Substitutions in a nanobody against a PABS domain-containing protein

The target is a PABS domain-containing protein from Candidatus Pelagibacteraceae, or possibly one domain of it: MQCIWGDAFESIKSANEDTYDQIFIDLNDDQFCIDLAAKNMDSLVRILKPKGVITAQVGSQDKKPQQVENWLNVFNHYFGNTNLSRVYIPSFDCSWNFSSSINH

The starting nanobody, numbered sequentially rather than by an antibody scheme: QVQLAESGGGLVQPGGSLRLSCSASGGDFEELALGWYRQAPGKQRELVASIGKGTSGKTNYADSVKGRFTISRDNVEKRVYLEMNNLKPEDTAVYYCNALEGYYGYWGQGTQVTVSS

Predicted complex (target, then binder):
Amino acid sequence: MQCIWGDAFESIKSANEDTYDQIFIDLNDDQFCIDLAAKNMDSLVRILKPKGVITAQVGSQDKKPQQVENWLNVFNHYFGNTNLSRVYIPSFDCSWNFSSSINH
Amino acid sequence: QVQLAESGGGLVQPGGSLRLSCSASGGDFEELALGWYRQAPGKQRELVASIGKGTSGKTNYADSVKGRFTISRDNVEKRVYLEMNNLKPEDTAVYYCNALEGYYGYWGQGTQVTVSS
């Protein structure tokens, strides 16, 4: 599975401030894509409306606890609020975590 | 790799002001998102203020400090500041400087702020 950030990054940088009601990040567990998304969080904050919601699939706390913790730290830093939820996925026989934050 | 050092804490009367400073070394300062956290005895560490990377980073404040505290950064001197006005006893805590390089966090050792008559 391949992460392509060039076109998405350019679209995020060129989008108007306060444009989106919701942003959903689902980058699988590719560390390069995760790192790139975190480094561009300032742009994601900029394009998200006040009171808009950003949600990320942050992986499994049971299998990758450090990845989940890193995401929670980023969301807390940028938004000051984080809600972690857990969804069991029967087809994978595991739980996945989603982190959600509300923009100011 | 990134090293942070806080200064400017101390004892101040209610209603007073303090300015915290945090110097950063290592890494690329303009690529760091910066923040101030605090931890009072028996409480969890909480975000006080944050500022995004670069020269145009957006600021964010905890509701309890809005209108009283101001975060700023100096990219030339590689410092982040927290200007604290109208201090209250509930602002008493150890204040920590924080930097994010991507999603990796770095912390200073903390500086004590005490608001007491």

Every structure and binding outcome here comes from computation, not from experiment.

Q: How does Y103F, in the binder's CDR3, alter the interaction with the target?

A: The predicted interaction is enhanced. Y103 hydrogen-bonds to target Q31 and rests against I34, A38 and N70. Phenylalanine gives up the hydrogen bond, keeps that packing and also reaches target Q67 and W71. A ring without a hydroxyl probably settles better into this partly hydrophobic patch. This candidate becomes the incumbent, the design on which further substitutions are made.

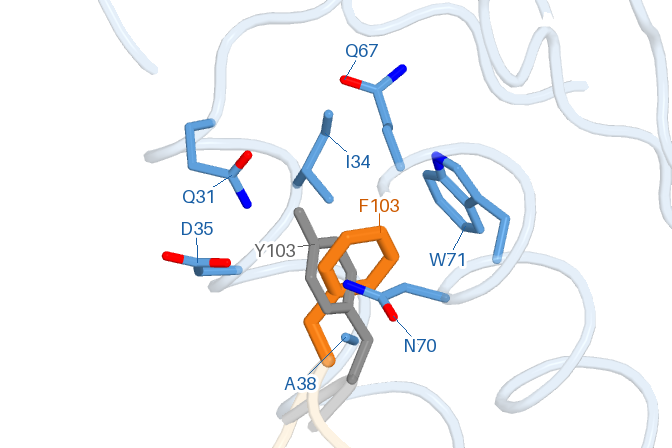
Y103F near target Q31, I34, A38 and W71, with the old side chain gray, the new one orange and target residues blue. The close-ups each come from a single predicted structure, whose polar contacts are dashed; a bond that most other predictions lack is treated as absent in the text.

Q: What does K53R, in CDR2, mean for target engagement?

A: Engagement is predicted to stay about the same. The lysine's hydrogen bond to the backbone of target K39 gives way to a salt bridge with target D42, and binder N60 gains a hydrogen bond to the backbone of target H77. The trade appears even, and the incumbent stays.

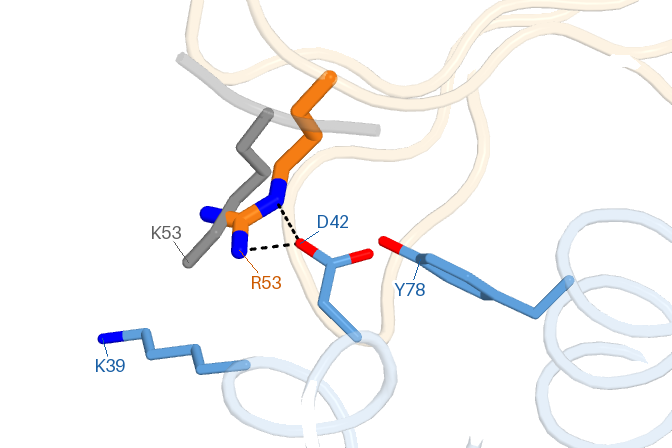
K53R beside target K39, D42 and Y78.

Q: Does binding survive L100P+G102Y, both in CDR3, intact?

A: No, predicted binding weakens sharply. In the incumbent, L100 lies against target V74 and H77, while G102 only grazes target A38, K39 and V74. The candidate cannot be placed reliably on the target, so its contacts are unknown. Lost leucine packing, a backbone constrained by proline or the bulk of tyrosine could each be responsible.

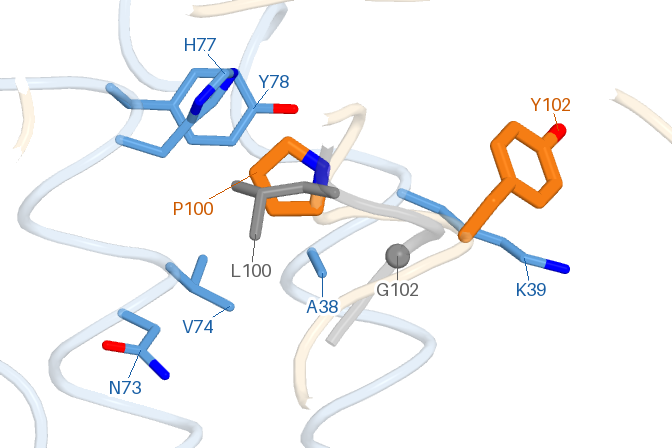
L100P+G102Y with target A38, K39, V74 and H77.

Q: How does G102P alone change the interaction?

A: The modelled interaction is diminished. Proline sits against target A38 and K39, which glycine hardly reaches, yet the added contact brings no benefit. The loop may need glycine's small size or its backbone freedom.

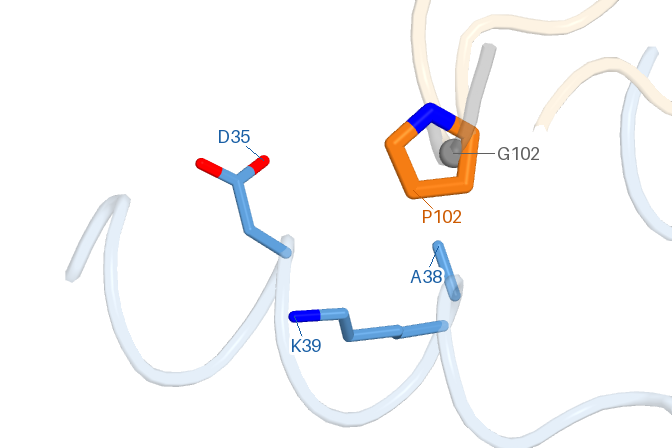
G102P near target D35, A38 and K39.

Q: What follows for engagement from G102V?

A: Much weaker engagement is predicted. Valine also meets target A38 and K39, and binder K53 loses its hydrogen bond to the K39 backbone. A branched side chain in place of glycine may crowd this spot enough to disturb CDR2 as well.

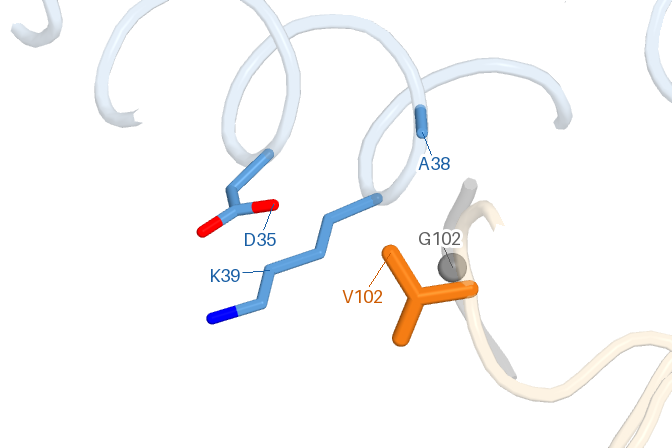
G102V facing target D35, A38 and K39.

Q: Does binding hold under S50A+G102D, in CDR2 and CDR3?

A: No, it is predicted to weaken. Binder A50 still touches target H77 but lacks the hydroxyl that serine uses to bond to its backbone. Binder D102 adds packing against target A38 and K39. Either substitution could carry the cost, and placing an acid beside that lysine does not rescue the pair.

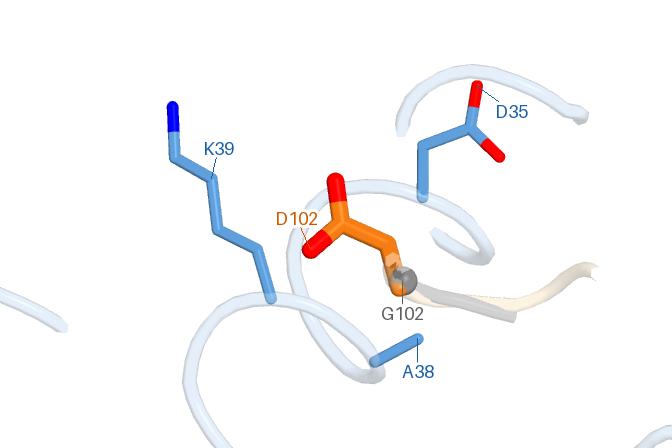
G102D alongside target D35, A38 and K39.

Q: How does G102S+Y104F, within CDR3, affect the interaction?

A: The computed interaction is greatly diminished. Serine, like glycine, only brushes the target. Binder Y104 hydrogen-bonds to target Q31 and D35, whereas phenylalanine, with no hydroxyl, merely skims N70. Binder L100 also loses target V74, F103 loses target A38, and Y37 loses its hydrogen bond to target N76. This suggests a wider loosening, which cannot be assigned to either substitution alone.

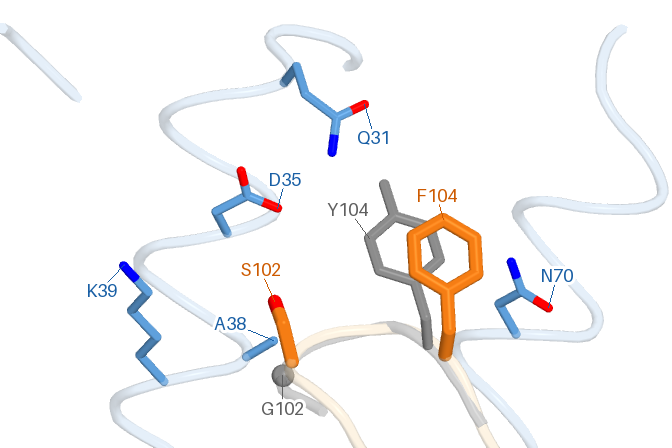
G102S+Y104F with target Q31, D35, A38 and N70.

Q: What consequence does G102A have for engagement?

A: Weaker engagement is expected. Alanine adds only a methyl group, which fits against target A38 and K39, and no contact is lost elsewhere. The contacts do not explain the decline, but it strengthens the inference that the loop prefers a shape most accessible to glycine.

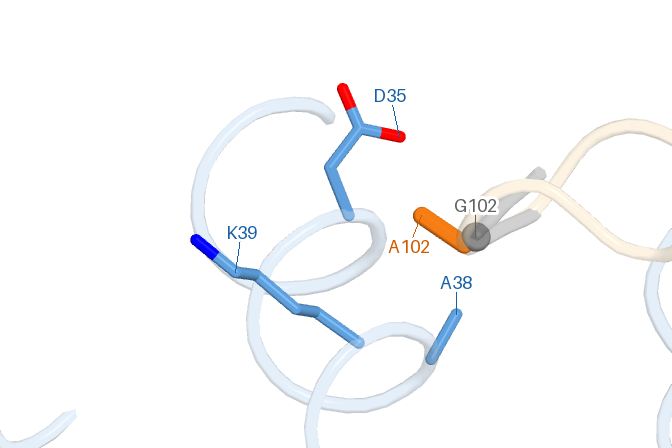
G102A next to target D35, A38 and K39.

Q: Does binding come through G102F intact?

A: No, modelled binding weakens. The ring leans on target K39, replacing glycine's faint contacts. Since phenylalanine costs less than the smaller valine, size alone cannot account for the pattern, and backbone geometry may matter too. The incumbent still carries only Y103F.

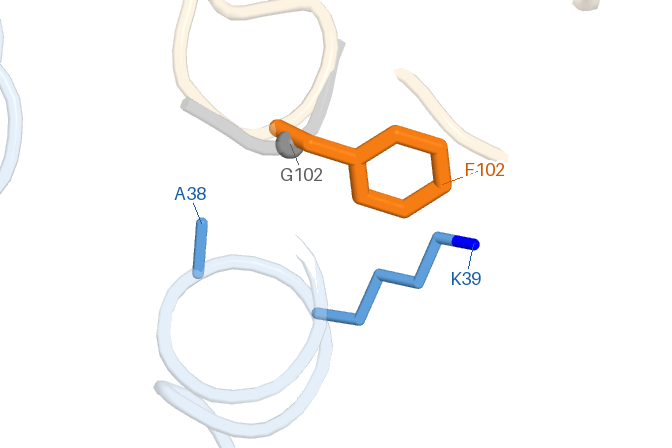
G102F by target A38 and K39.

Q: How does A33G+G52R, in CDR1 and CDR2, alter the interaction?

A: The predicted interaction is enhanced. Binder G52 has no stable contact, but arginine forms a salt bridge with target D42, lies along V45 and Y78, and hydrogen-bonds to the Y78 backbone. Its charged tip and long stem suit an acid next to hydrophobic surface. Binder position 33, meanwhile, nearly lets go of target H77.

In the framework, binder R45 gains a salt bridge with target E69 and N60 bonds to the backbones of target H77 and Y78, while Y37 loses its bond to target N76. The new arginine looks important, but neither substitution is tested alone. Both join Y103F in the new incumbent.

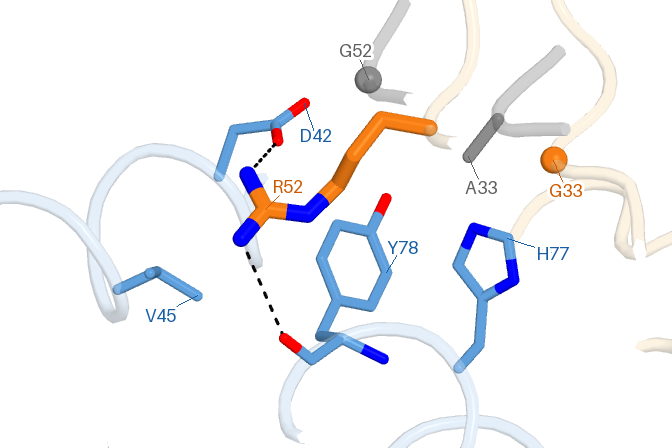
A33G+G52R with target D42, V45, H77 and Y78.

Q: What does G33Q+F103T, in CDR1 and CDR3, do to engagement?

A: Far weaker engagement is predicted, and no dependable bound arrangement emerges. Threonine is probably too small and polar to replace the ring against target I34, A38, Q67, N70 and W71. Glutamine may also intrude where glycine just grazes target H77.

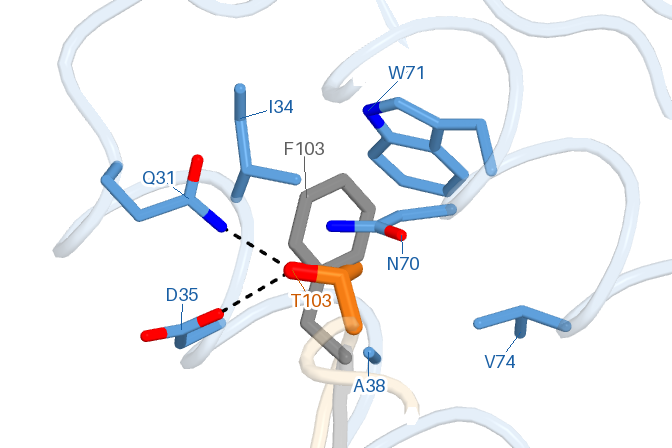
F103T among target I34, A38, N70 and W71.

Q: Does binding survive G33H intact?

A: No, computed binding weakens. Histidine goes well beyond glycine's light touch, contacting target H77 and Y78 and hydrogen-bonding to Y78. Binder Y37, N98 and F103 gain contacts too. However, binder S50 and N60 lose hydrogen bonds to the backbones of target H77 and Y78, respectively. Filling this space may shift the binder away from more valuable interactions.

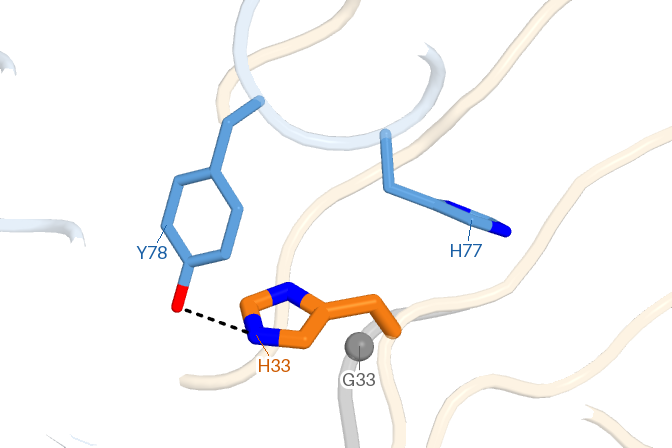
G33H beside target H77 and Y78.

Q: How does K53H+F103L, in CDR2 and CDR3, change the interaction?

A: The modelled interaction is greatly diminished. Histidine bonds to target D42 instead of the K39 backbone, and leucine keeps most of phenylalanine's partners but loses target Q67. Binder Y104 loses its bond to target D35 and N60 leaves target G80, although L100 gains target N73. The flat ring may help position neighbouring Y104, but histidine's share of the loss is unknown.

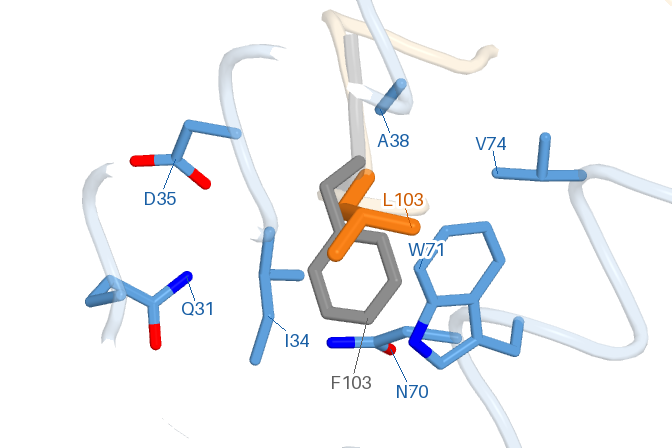
F103L amid target I34, A38, N70 and W71.

Q: What should we expect for engagement from K53T+L100A?

A: The prediction is much weaker engagement, with no trustworthy placement of the binder. Threonine is probably too short to reach the target K39 backbone as lysine does, and alanine offers target V74 and H77 far less surface than leucine. The result echoes L100P+G102Y, though neither candidate isolates the leucine.

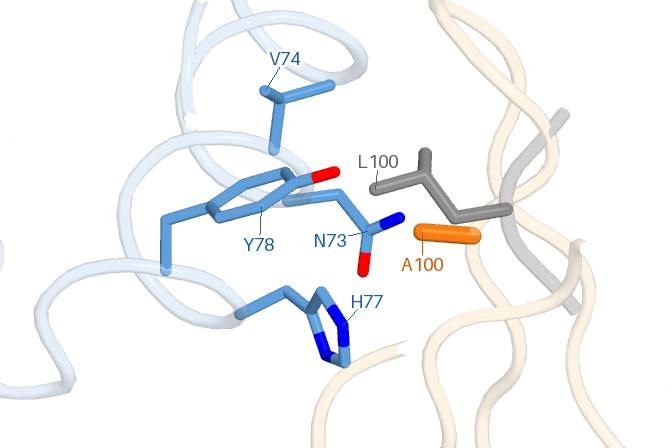
L100A near target N73, V74, H77 and Y78.

Q: Is binding preserved with G33I+Y104V?

A: No, predicted binding falls steeply. Isoleucine adds packing against target H77 and Y78, but valine cannot make tyrosine's hydrogen bonds to target Q31 and D35 and scarcely reaches N70. Binder Y37, L47 and S50 gain or exchange contacts, while N60 loses its bonds to the target backbone. Both bulk at 33 and the missing tyrosine could contribute.

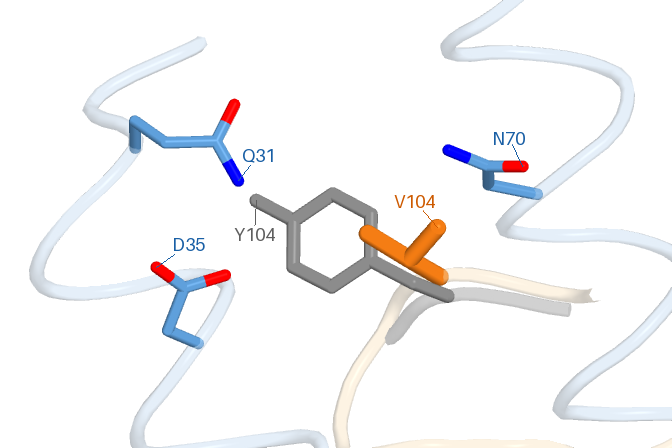
Y104V with target Q31, D35 and N70.

Q: How does R52L+Y104E affect the interaction?

A: The computed interaction is severely diminished. Leucine still touches target Y78 but loses arginine's bond to that backbone, its salt bridge with D42 and its packing against V45. Glutamate gives up the bonds to target Q31 and D35, only brushes N70, and may be repelled by the acidic D35. A new contact between binder F103 and target V74 does not compensate.

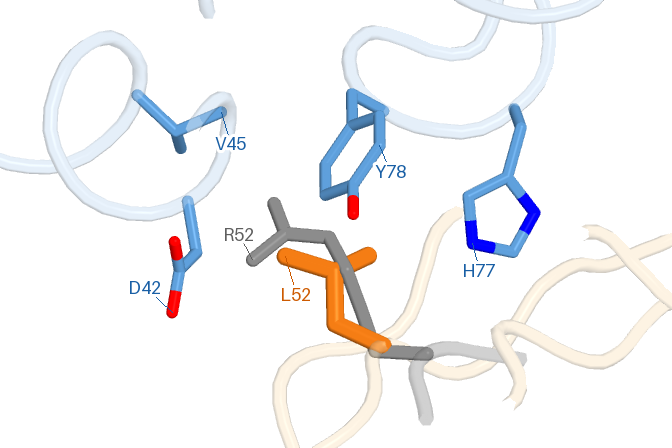
R52L facing target D42, V45 and Y78.

Q: What is the consequence of G33Q+F103D for engagement?

A: Far weaker engagement is expected, and the bound position is too uncertain to give contacts. Aspartate puts a charge where phenylalanine covers target I34, A38 and W71, plausibly a poor match. Since G33Q also accompanies F103T, glutamine near target H77 could contribute to both results.

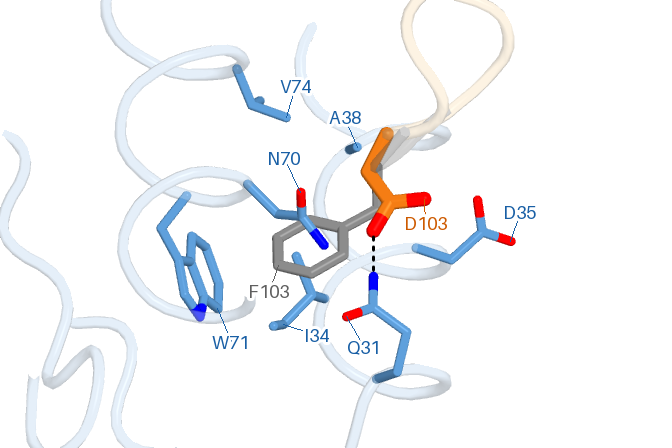
F103D near target I34, D35, A38 and W71.

Q: Does binding survive E30Y+G57D, in CDR1 and CDR2, intact?

A: Yes, predicted binding is about the same. Neither binder position makes a lasting target contact before or after, which probably explains why such different chemistry is tolerated. The incumbent stays.

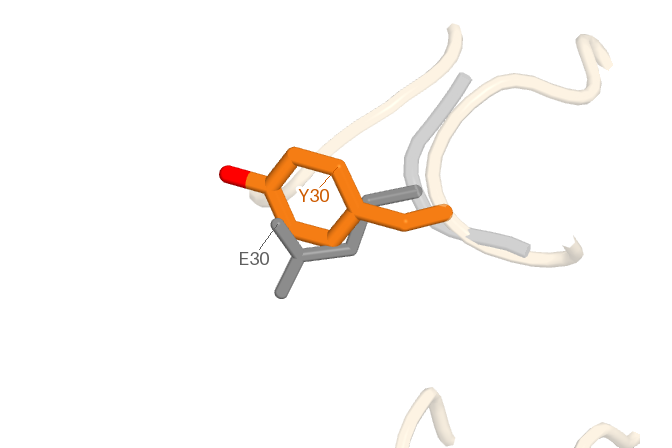
E30Y, with no target residue close enough to be drawn.

The best design overall carries A33G+G52R+Y103F. It is predicted to bind far better than the starting nanobody, with moderate confidence in the modelled interface.

Its sequence is: QVQLAESGGGLVQPGGSLRLSCSASGGDFEELGLGWYRQAPGKQRELVASIRKGTSGKTNYADSVKGRFTISRDNVEKRVYLEMNNLKPEDTAVYYCNALEGFYGYWGQGTQVTVSS

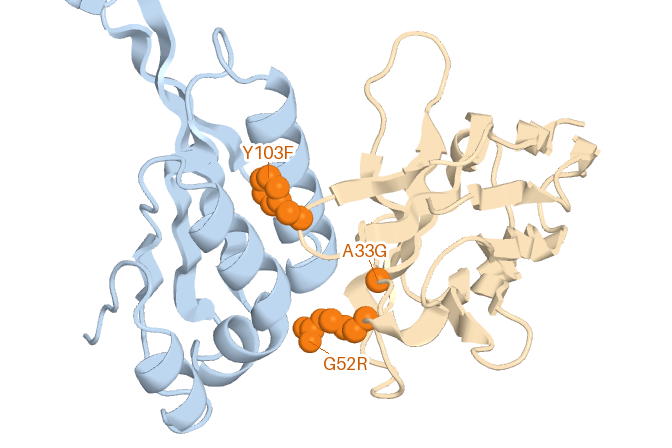
The whole final complex, with the target pale blue, the binder pale orange and the side chains that differ from the start as orange spheres.

What, then, does this target want? In CDR3, the predictions favor a nonpolar aromatic ring at 103 against target I34, A38 and W71, and glycine at 102. Paired substitutions also support keeping leucine at 100 against target V74 and H77, and tyrosine at 104 to bond with target Q31 and D35.

In CDR2, they favor arginine at 52 spanning target D42, V45 and Y78, together with glycine at 33 in CDR1. Lysine and arginine serve about equally at 53, at least before R52 is present. Binder S50 and N60 supply small polar side chains for the target backbone around H77, while framework R45 pairs with target E69 and L47 rests on target N76 and G80.

The predictions disfavor every replacement tried at binder 102, bulk at 33, and combinations that remove L100, the ring at 103 or the hydroxyl at 104. At 33 and 102 especially, they favor leaving room over adding contact.